Target, the autoproteolytic subunit of translesion error-prone DNA polymerase V from Hyphomicrobiales: MQVLNVTIGLPTPIPILARSVRAGFPSPADNFIEDEIDLQRLLIANRPATFLVRVAGDSMLLAKLYDGDIAVVDRSLKPRNGDVVVVDVDGERSFKVWRRQGPRVTLHFANPRFPEFQLSPDAVIEVWGVVSGSVNPRRRSE

Starting binder, a nanobody (VHH) of 113 residues: QVQLQESGGGLVQAGGSLRLSCAASGNTDIIWAMGWYRQAPGKEREFVAAITRAGDTDYADSVKGRFTISRDNAKNTVYLQMNSLKPEDTAVYYCASIGLGYWGQGTQVTVSS

Folding the sequences together gives this model.
């Protein structure tokens, strides 16, 4: 699992259009700028605890983590039910959905085509961090 | 604790339609996705359809274009609209919380020729 460090650059506000663009039917064509957004501030709340992790495979499709995506992982967060986590199970690191019921923790794939993830009774589970966002890079301009 | 209760199964002629419902109760705040699986006699349980709380859907290839999954968040209920039913759709249909291990008891769907 590839882990990348985060570096903080200068604030880089980028304009956001005032109206949403529909994914299906055409939207009214207007370019009115409502405000600006700095993606660093949007995606990173606790920079010293934040790492980038590349997603491999399709086990987390329903959590909108696709193969080749970059997950933003915050190691200062404690997991809550339904969080996507980076977790070590007996030293093997992966993405899972985290759930706790009383003292019992269970881990799940976010893909119904995967079998139920099995934990041995004596498995060592260590949550490495909580996914707080992701980036799906597309074609870049040249 | 989460309980899932299916309803809407029954007997239908080939080419007909049925709508299954799955009502979730209990601590439903932790359910981020729900779906349907089915099991025909002598076969392994197979995925049919899933929907997330946000409305994203996934379907097995064998049911695409014929089945539609939908969700009423206010009622904590998921629906499976099954159109153009075929005899090979005959199975016990199970509602499930995707990724959390909660299952309903199943409802029988029988499609006669």
């Amino acid at each position: 699992m590839q882990v990348l460090n985060v570096t903080i650059g200068l604030p880089t506000p980028i304009p956001i259009l005032a109206r949403s663009v529909r994914a299906g039917f055409p939207s009214p064509a207007d370019n009115f700028i409502e405000d600006e957004i700095d993606l660093q501030r949007l995606l990173i709340a606790n920079r010293p605890a934040t790492f980038l992790v590349r997603v491999a495979g399709d086990s987390m499709l329903l959590a909108k983590l696709y193969d080749g995506d970059i997950a933003v992982v915050d190691r200062s967060l404690k997991p809550r039910n339904g969080d996507v986590v980076v977790v070590d199970v007996d030293g093997e690191r992966s993405f899972k959905v985290w759930r706790r019921q009383g003292p019992r923790v269970t881990l799940h794939f976010a893909n119904p085509r995967f079998p139920e993830f099995q934990l041995s009774p004596d498995a060592v589970i260590e949550v490495w961090g909580v996914v707080s966002g992701s980036v799906n890079p597309r074609r870049r301009s040249e | 604790q989460v309980q899932l209760q299916e309803s809407g199964g029954g007997l239908v002629q080939a080419g007909g339609s049925l709508r299954l419902s799955c009502a979730a109760s209990g601590n439903t705040d932790i359910i981020w996705a729900m779906g349907w699986y089915r099991q025909a006699p002598g076969k392994e349980r197979e995925f049919v359809a899933a929907i997330t709380r946000a409305g994203d859907t996934d379907y097995a290839d064998s049911v695409k274009g014929r089945f539609t999954i939908s969700r009423d968040n206010a009622k904590n209920t998921v629906y499976l609209q099954m159109n153009s039913l075929k005899p090979e759709d005959t199975a016990v249909y199970y509602c499930a919380s995707i990724g959390l291990g909660y299952w309903g008891q199943g409802t029988q769907v029988t499609v006669s020729s």

The site on the target is a mixture of strands and loops. The strands contribute Gly82, Val97, Arg99, Gln101 and Thr106 to His108, while the loops contribute Leu62 to Lys64 and Phe109 to Glu116. Numbering runs sequentially along each chain and does not follow an antibody scheme.

Every structure and binding outcome here is computed, and none is measured. Each variant is made from the best design so far, the current lead, and compared with it. The first lead is the starting nanobody, which cannot be placed reliably on the target.

## Variant 1: Thr57Ile

Thr57Ile, in the binder's CDR2, is predicted to be neutral. The replacement trades a hydroxyl for a larger hydrocarbon group while keeping the branch at the beta carbon. Neither version has a dependable binding position, so there are no contacts to compare, and Thr57 stays.

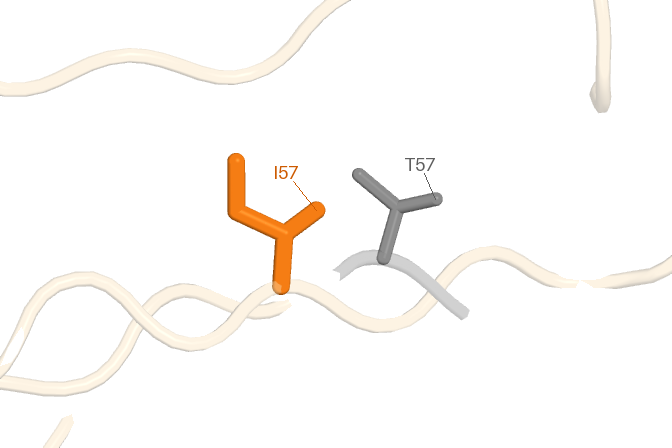
Thr57Ile, with no target residue near enough to draw; in close-ups the old side chain is gray, the new one orange and target residues blue. Dashes in these pictures mark polar contacts in a single prediction; the description keeps to bonds found in a majority of the models.

## Variant 2: Tyr102Asn

With Tyr102Asn in CDR3, the variant scores about level with the current lead. A large aromatic ring gives way to a small amide, but the placement is uncertain both before and after, so this says little about what the position prefers. The lead keeps Tyr102.

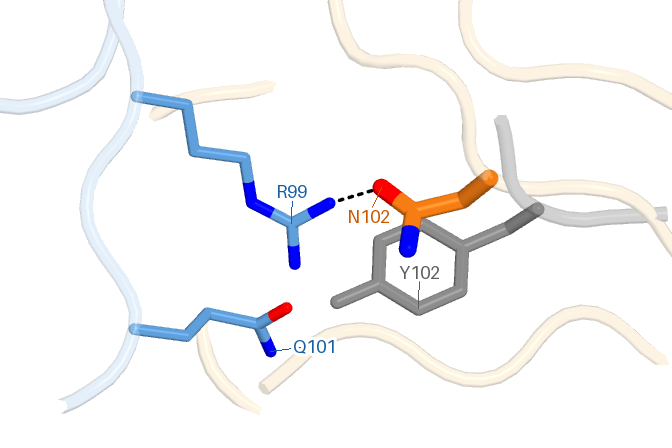
Tyr102Asn, shown with target Arg99 and Gln101.

## Variant 3: Ile98Pro

Predicted binding is weaker with Ile98Pro in CDR3. Proline restricts the backbone and removes its amide hydrogen, which could distort the base of the loop. With neither design reliably docked, no contact supports that explanation, and the replacement is dropped.

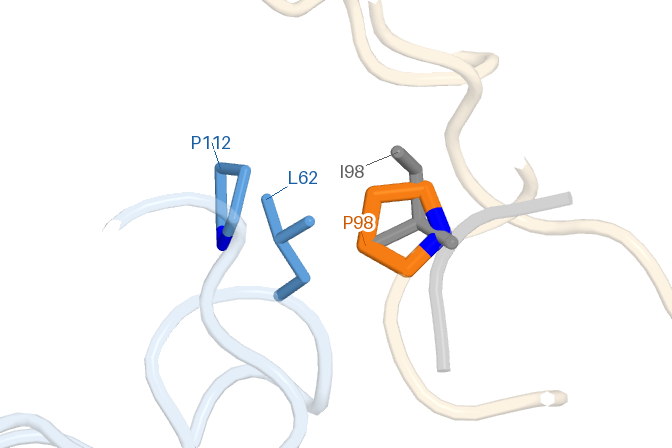
Ile98Pro, shown with target Leu62 and Pro112.

## Variant 4: Asp58Glu

Asp58Glu in CDR2 leaves the modelled interaction essentially unchanged. The side chain keeps its negative charge and grows by one methylene. The binding arrangement remains unresolved, and Asp58 is retained.

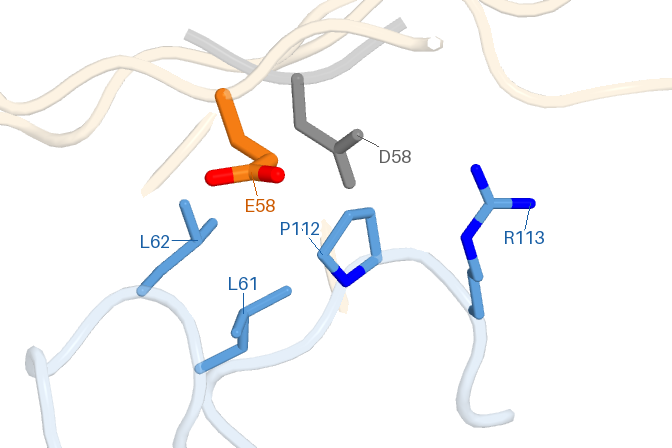
Asp58Glu, shown with target Leu61, Leu62, Pro112 and Arg113.

## Variant 5: Ala50Arg

Ala50Arg, at the start of CDR2, is computed to be unfavorable. A long, positively charged side chain may be hard to accommodate in place of a methyl group, though neither model is certain enough to show why. The starting sequence remains the lead.

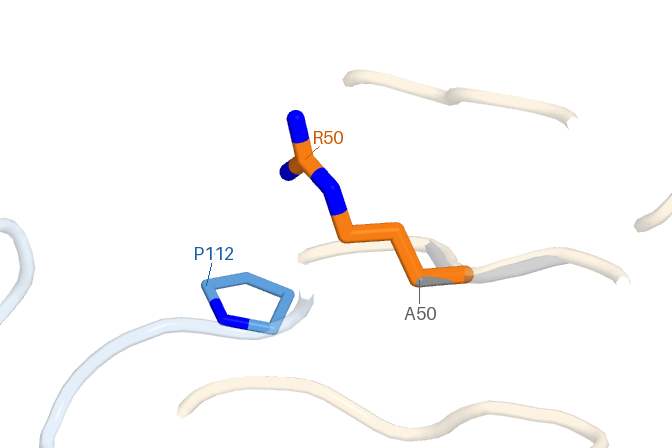
Ala50Arg near target Pro112, with the old binder laid onto the new pose.

## Variant 6: Ile31Leu, Asp56Asn and Leu100Ile

This variant combines Ile31Leu in CDR1, Asp56Asn in CDR2 and Leu100Ile in CDR3, and it scores above the current lead. The nanobody now has a credible position on the target.

The binder's Asn56 forms hydrogen bonds with the backbone of target Leu62 and with Lys64, and also rests against that lysine. An amide can donate hydrogen bonds as well as accept them, which may suit this loop better than aspartate does. Binder Ile100 lies against target His108, while Leu31 only grazes target Arg99. Because the replacements arrive together, this comparison cannot credit any one of them. All three are carried forward.

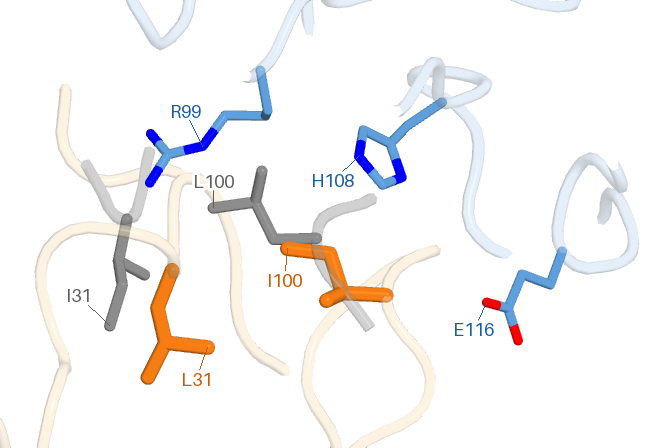
Leu100Ile and Ile31Leu, shown with target Arg99, His108 and Glu116.

## Variant 7: Ile98Glu

The modelled interaction gets much weaker with Ile98Glu. In the lead, the binder's Ile98 sits against the nonpolar ring of target Pro112, whereas the variant can no longer be docked with confidence. A carboxylate there would probably give up surrounding water without gaining a partner from the proline. Ile98 stays.

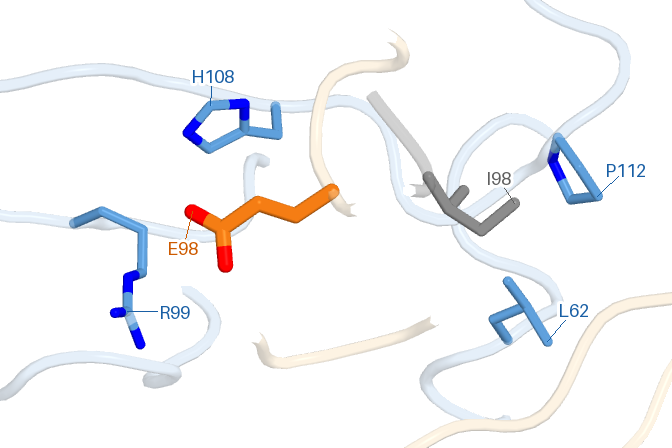
Ile98Glu laid onto the earlier design's pose, with target Leu62, Arg99, His108 and Pro112.

## Variant 8: Ile98Leu

Ile98Leu is predicted to be deleterious. Leucine still meets target Pro112, but elsewhere the binder's Ala50 loses contact with target Leu62. Moving the side-chain branch outward by one carbon may alter how the two surfaces sit together.

Proline, glutamate and leucine all fall short of isoleucine here, suggesting that the position needs a particular shape as well as nonpolar character. The lead is unchanged.

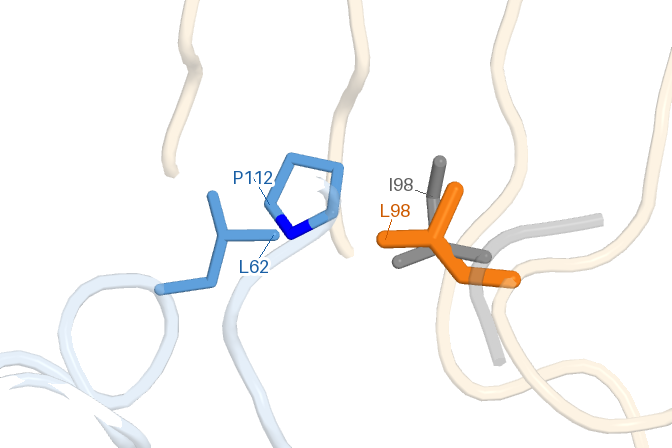
Ile98Leu, shown with target Leu62 and Pro112.

## Variant 9: Thr57Ile

Thr57Ile, now made in the lead from variant 6, is computed to be favorable. Both threonine and isoleucine make only glancing contact with target Leu62, so the contacts do not explain the gain. The same replacement is neutral in the starting sequence, which shows that an outcome can depend on the rest of the design. Ile57 joins the lead.

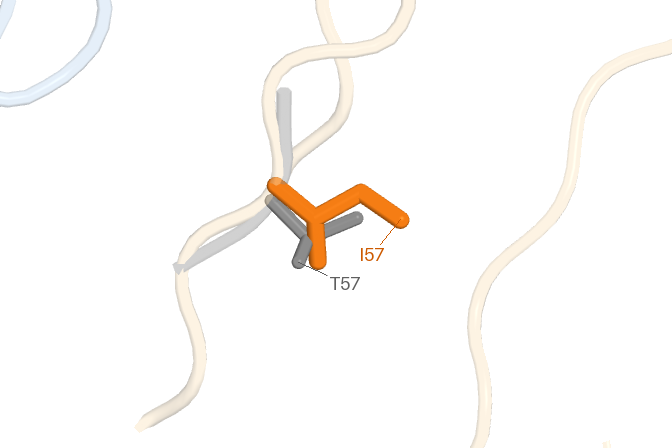
Thr57Ile, with no target residue close enough to be drawn.

## Variant 10: Ala50Arg

Made in the current lead, Ala50Arg gives far weaker predicted binding. The binder's Ala50 nestles against target Leu62 and Pro112, and with arginine the model no longer settles on a reliable arrangement. The likely reading is that this snug, nonpolar spot has no room for a long charged side chain. That also fits the loss in variant 5, and alanine is kept.

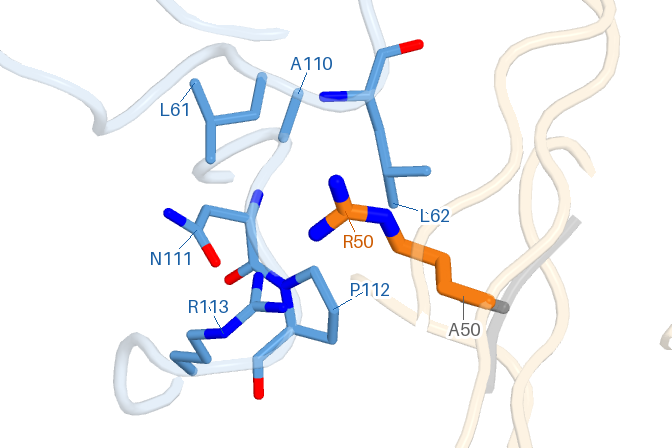
Ala50Arg laid onto the earlier design's pose, with target Leu61, Leu62 and Ala110 to Arg113.

## Variant 11: Gly101Tyr

With Gly101Tyr in CDR3, the variant scores far above the current lead. The binder's glycine only brushes target Glu116. Tyrosine lies against that glutamate, hydrogen-bonds to it through its own main chain, and forms another hydrogen bond to the backbone of target Phe114. Its broad ring and polar tip seem well matched to this loop, and replacing glycine may also steady CDR3.

The interface adjusts elsewhere too. Binder Trp32 gains contact with target His108, binder Ile30 loses contact with target Gln101, and the main chain of binder Gly99 gives up a hydrogen bond to His108. The gains evidently outweigh the losses in the model, and this variant becomes the lead.

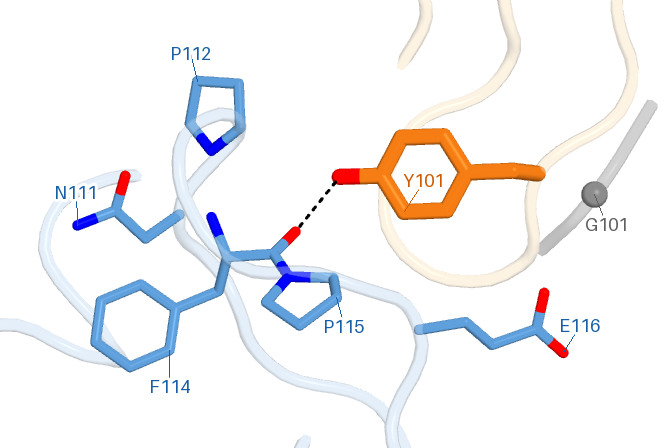
Gly101Tyr, shown with target Asn111, Pro112, Phe114, Pro115 and Glu116.

## Variant 12: Ile100Leu

Ile100Leu restores the starting residue and is predicted to be strongly deleterious. The binder's Ile100 contacts target His108 and Glu116, whereas leucine keeps His108 but exchanges Glu116 for Arg99.

The effect spreads across the binder. Tyr101 loses its main-chain hydrogen bond to target Glu116, Trp32 parts from target Ala63, and Tyr37 no longer rests on target Pro112, although Ile30 regains target Gln101. Isoleucine's beta branch probably helps hold CDR3 in a shape that supports those lost contacts. This isolates one replacement from variant 6 and shows that it matters in the current lead, which keeps Ile100.

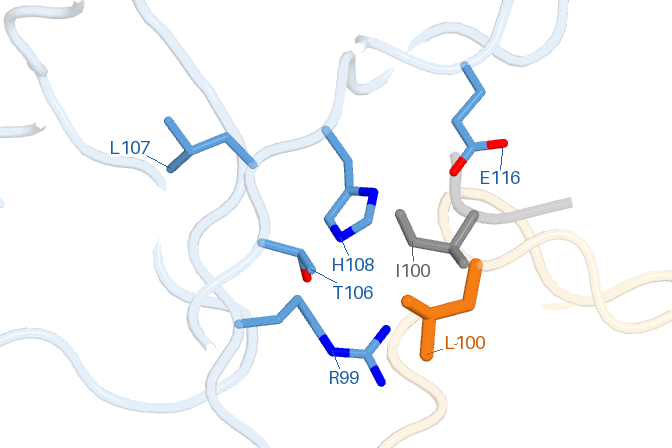
Ile100Leu, shown with target Arg99, Thr106, Leu107, His108 and Glu116.

## Variant 13: Ile30Val

Predicted binding is about the same with Ile30Val in CDR1. The shorter side chain no longer leans on target Arg99, but the hydrogen bond from the binder's main chain to that arginine survives. The lost side-chain contact therefore seems to contribute little. With no gain, the lead retains Ile30.

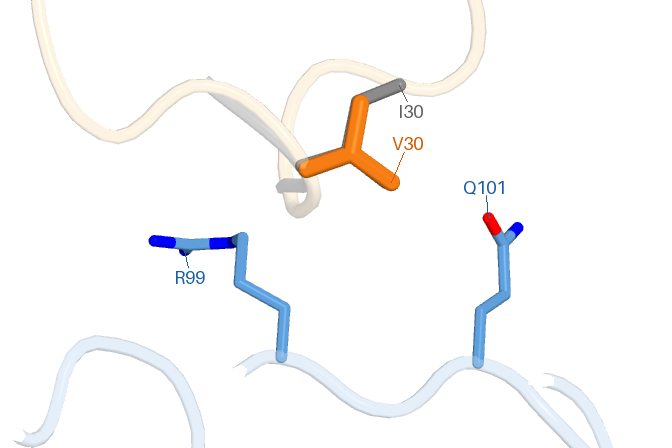
Ile30Val, shown with target Arg99 and Gln101.

## Variant 14: Ile57Val

Ile57Val is computed to be neutral. Like isoleucine, valine only skims target Leu62. Both are nonpolar and beta-branched, so the earlier gain over threonine may reflect loss of the hydroxyl more than added size, though the contacts cannot confirm this. Ile57 remains.

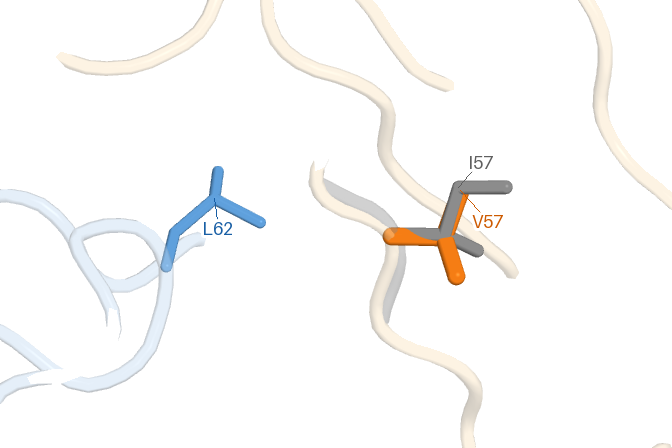
Ile57Val, shown with target Leu62.

## Variant 15: Thr52Val, Tyr59Glu and Ile100Leu

Thr52Val and Tyr59Glu in CDR2, together with Ile100Leu in CDR3, score far below the current lead. In the lead, binder Thr52 touches target Leu62, the main chain of Tyr59 hydrogen-bonds to target Arg113, and Ile100 lies against target His108 and Glu116. The variant has no trustworthy placement.

Ile100Leu causes a large predicted loss by itself and could account for this result, so the other two replacements cannot be judged individually. None is adopted.

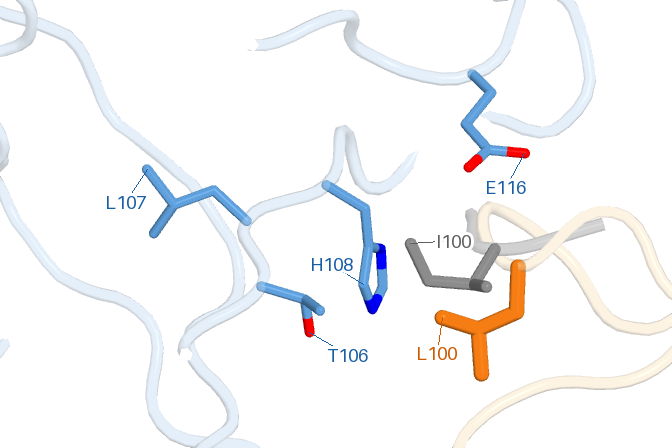
Ile100Leu laid onto the earlier design's pose, with target Thr106, Leu107, His108 and Glu116.

## The final design

The best design overall is variant 11, which carries Ile31Leu, Asp56Asn, Thr57Ile, Leu100Ile and Gly101Tyr. It scores far above the starting nanobody, and its interface is predicted with confidence.

Final sequence: QVQLQESGGGLVQAGGSLRLSCAASGNTDILWAMGWYRQAPGKEREFVAAITRAGNIDYADSVKGRFTISRDNAKNTVYLQMNSLKPEDTAVYYCASIGIYYWGQGTQVTVSS

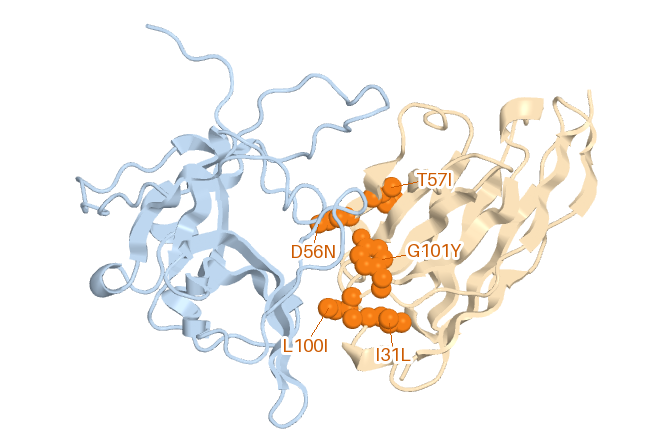
The whole final complex, with the target in pale blue, the binder in pale orange and the side chains that differ from the start as orange spheres.

## What the target wants

The predictions favor a close nonpolar fit around target Leu62 and Pro112. Binder Ala50 touches both, Ile98 meets Pro112, and Thr52 meets Leu62. The framework helps, with Tyr37 and Phe47 against Pro112 and Tyr37 also hydrogen-bonded to its backbone. Binder Trp32 spans target Leu62, Ala63, Gly82, Val97, His108 and Ala110. These aromatic residues are never varied, so their importance is inferred from contacts alone.

In CDR3, the models favor isoleucine at position 100 against target His108 and Glu116. Beside it, they favor tyrosine at 101, which offers a ring for Glu116 and a hydrogen bond for the Phe114 backbone.

Polar contacts complete the modelled interface. Binder Asn56 bonds to the backbone of target Leu62, and Asp58 forms a salt bridge with target Arg113. The binder's main chain reaches Arg113 from Tyr59, and target Arg99 from Asp29 and Ile30. Isoleucine and valine serve about equally at binder positions 30 and 57.

The predictions argue against arginine at binder position 50, proline or glutamate at 98, and leucine at either 98 or 100. At those two CDR3 positions, even an isomer weakens predicted binding, so the favored side chain is the beta-branched isoleucine.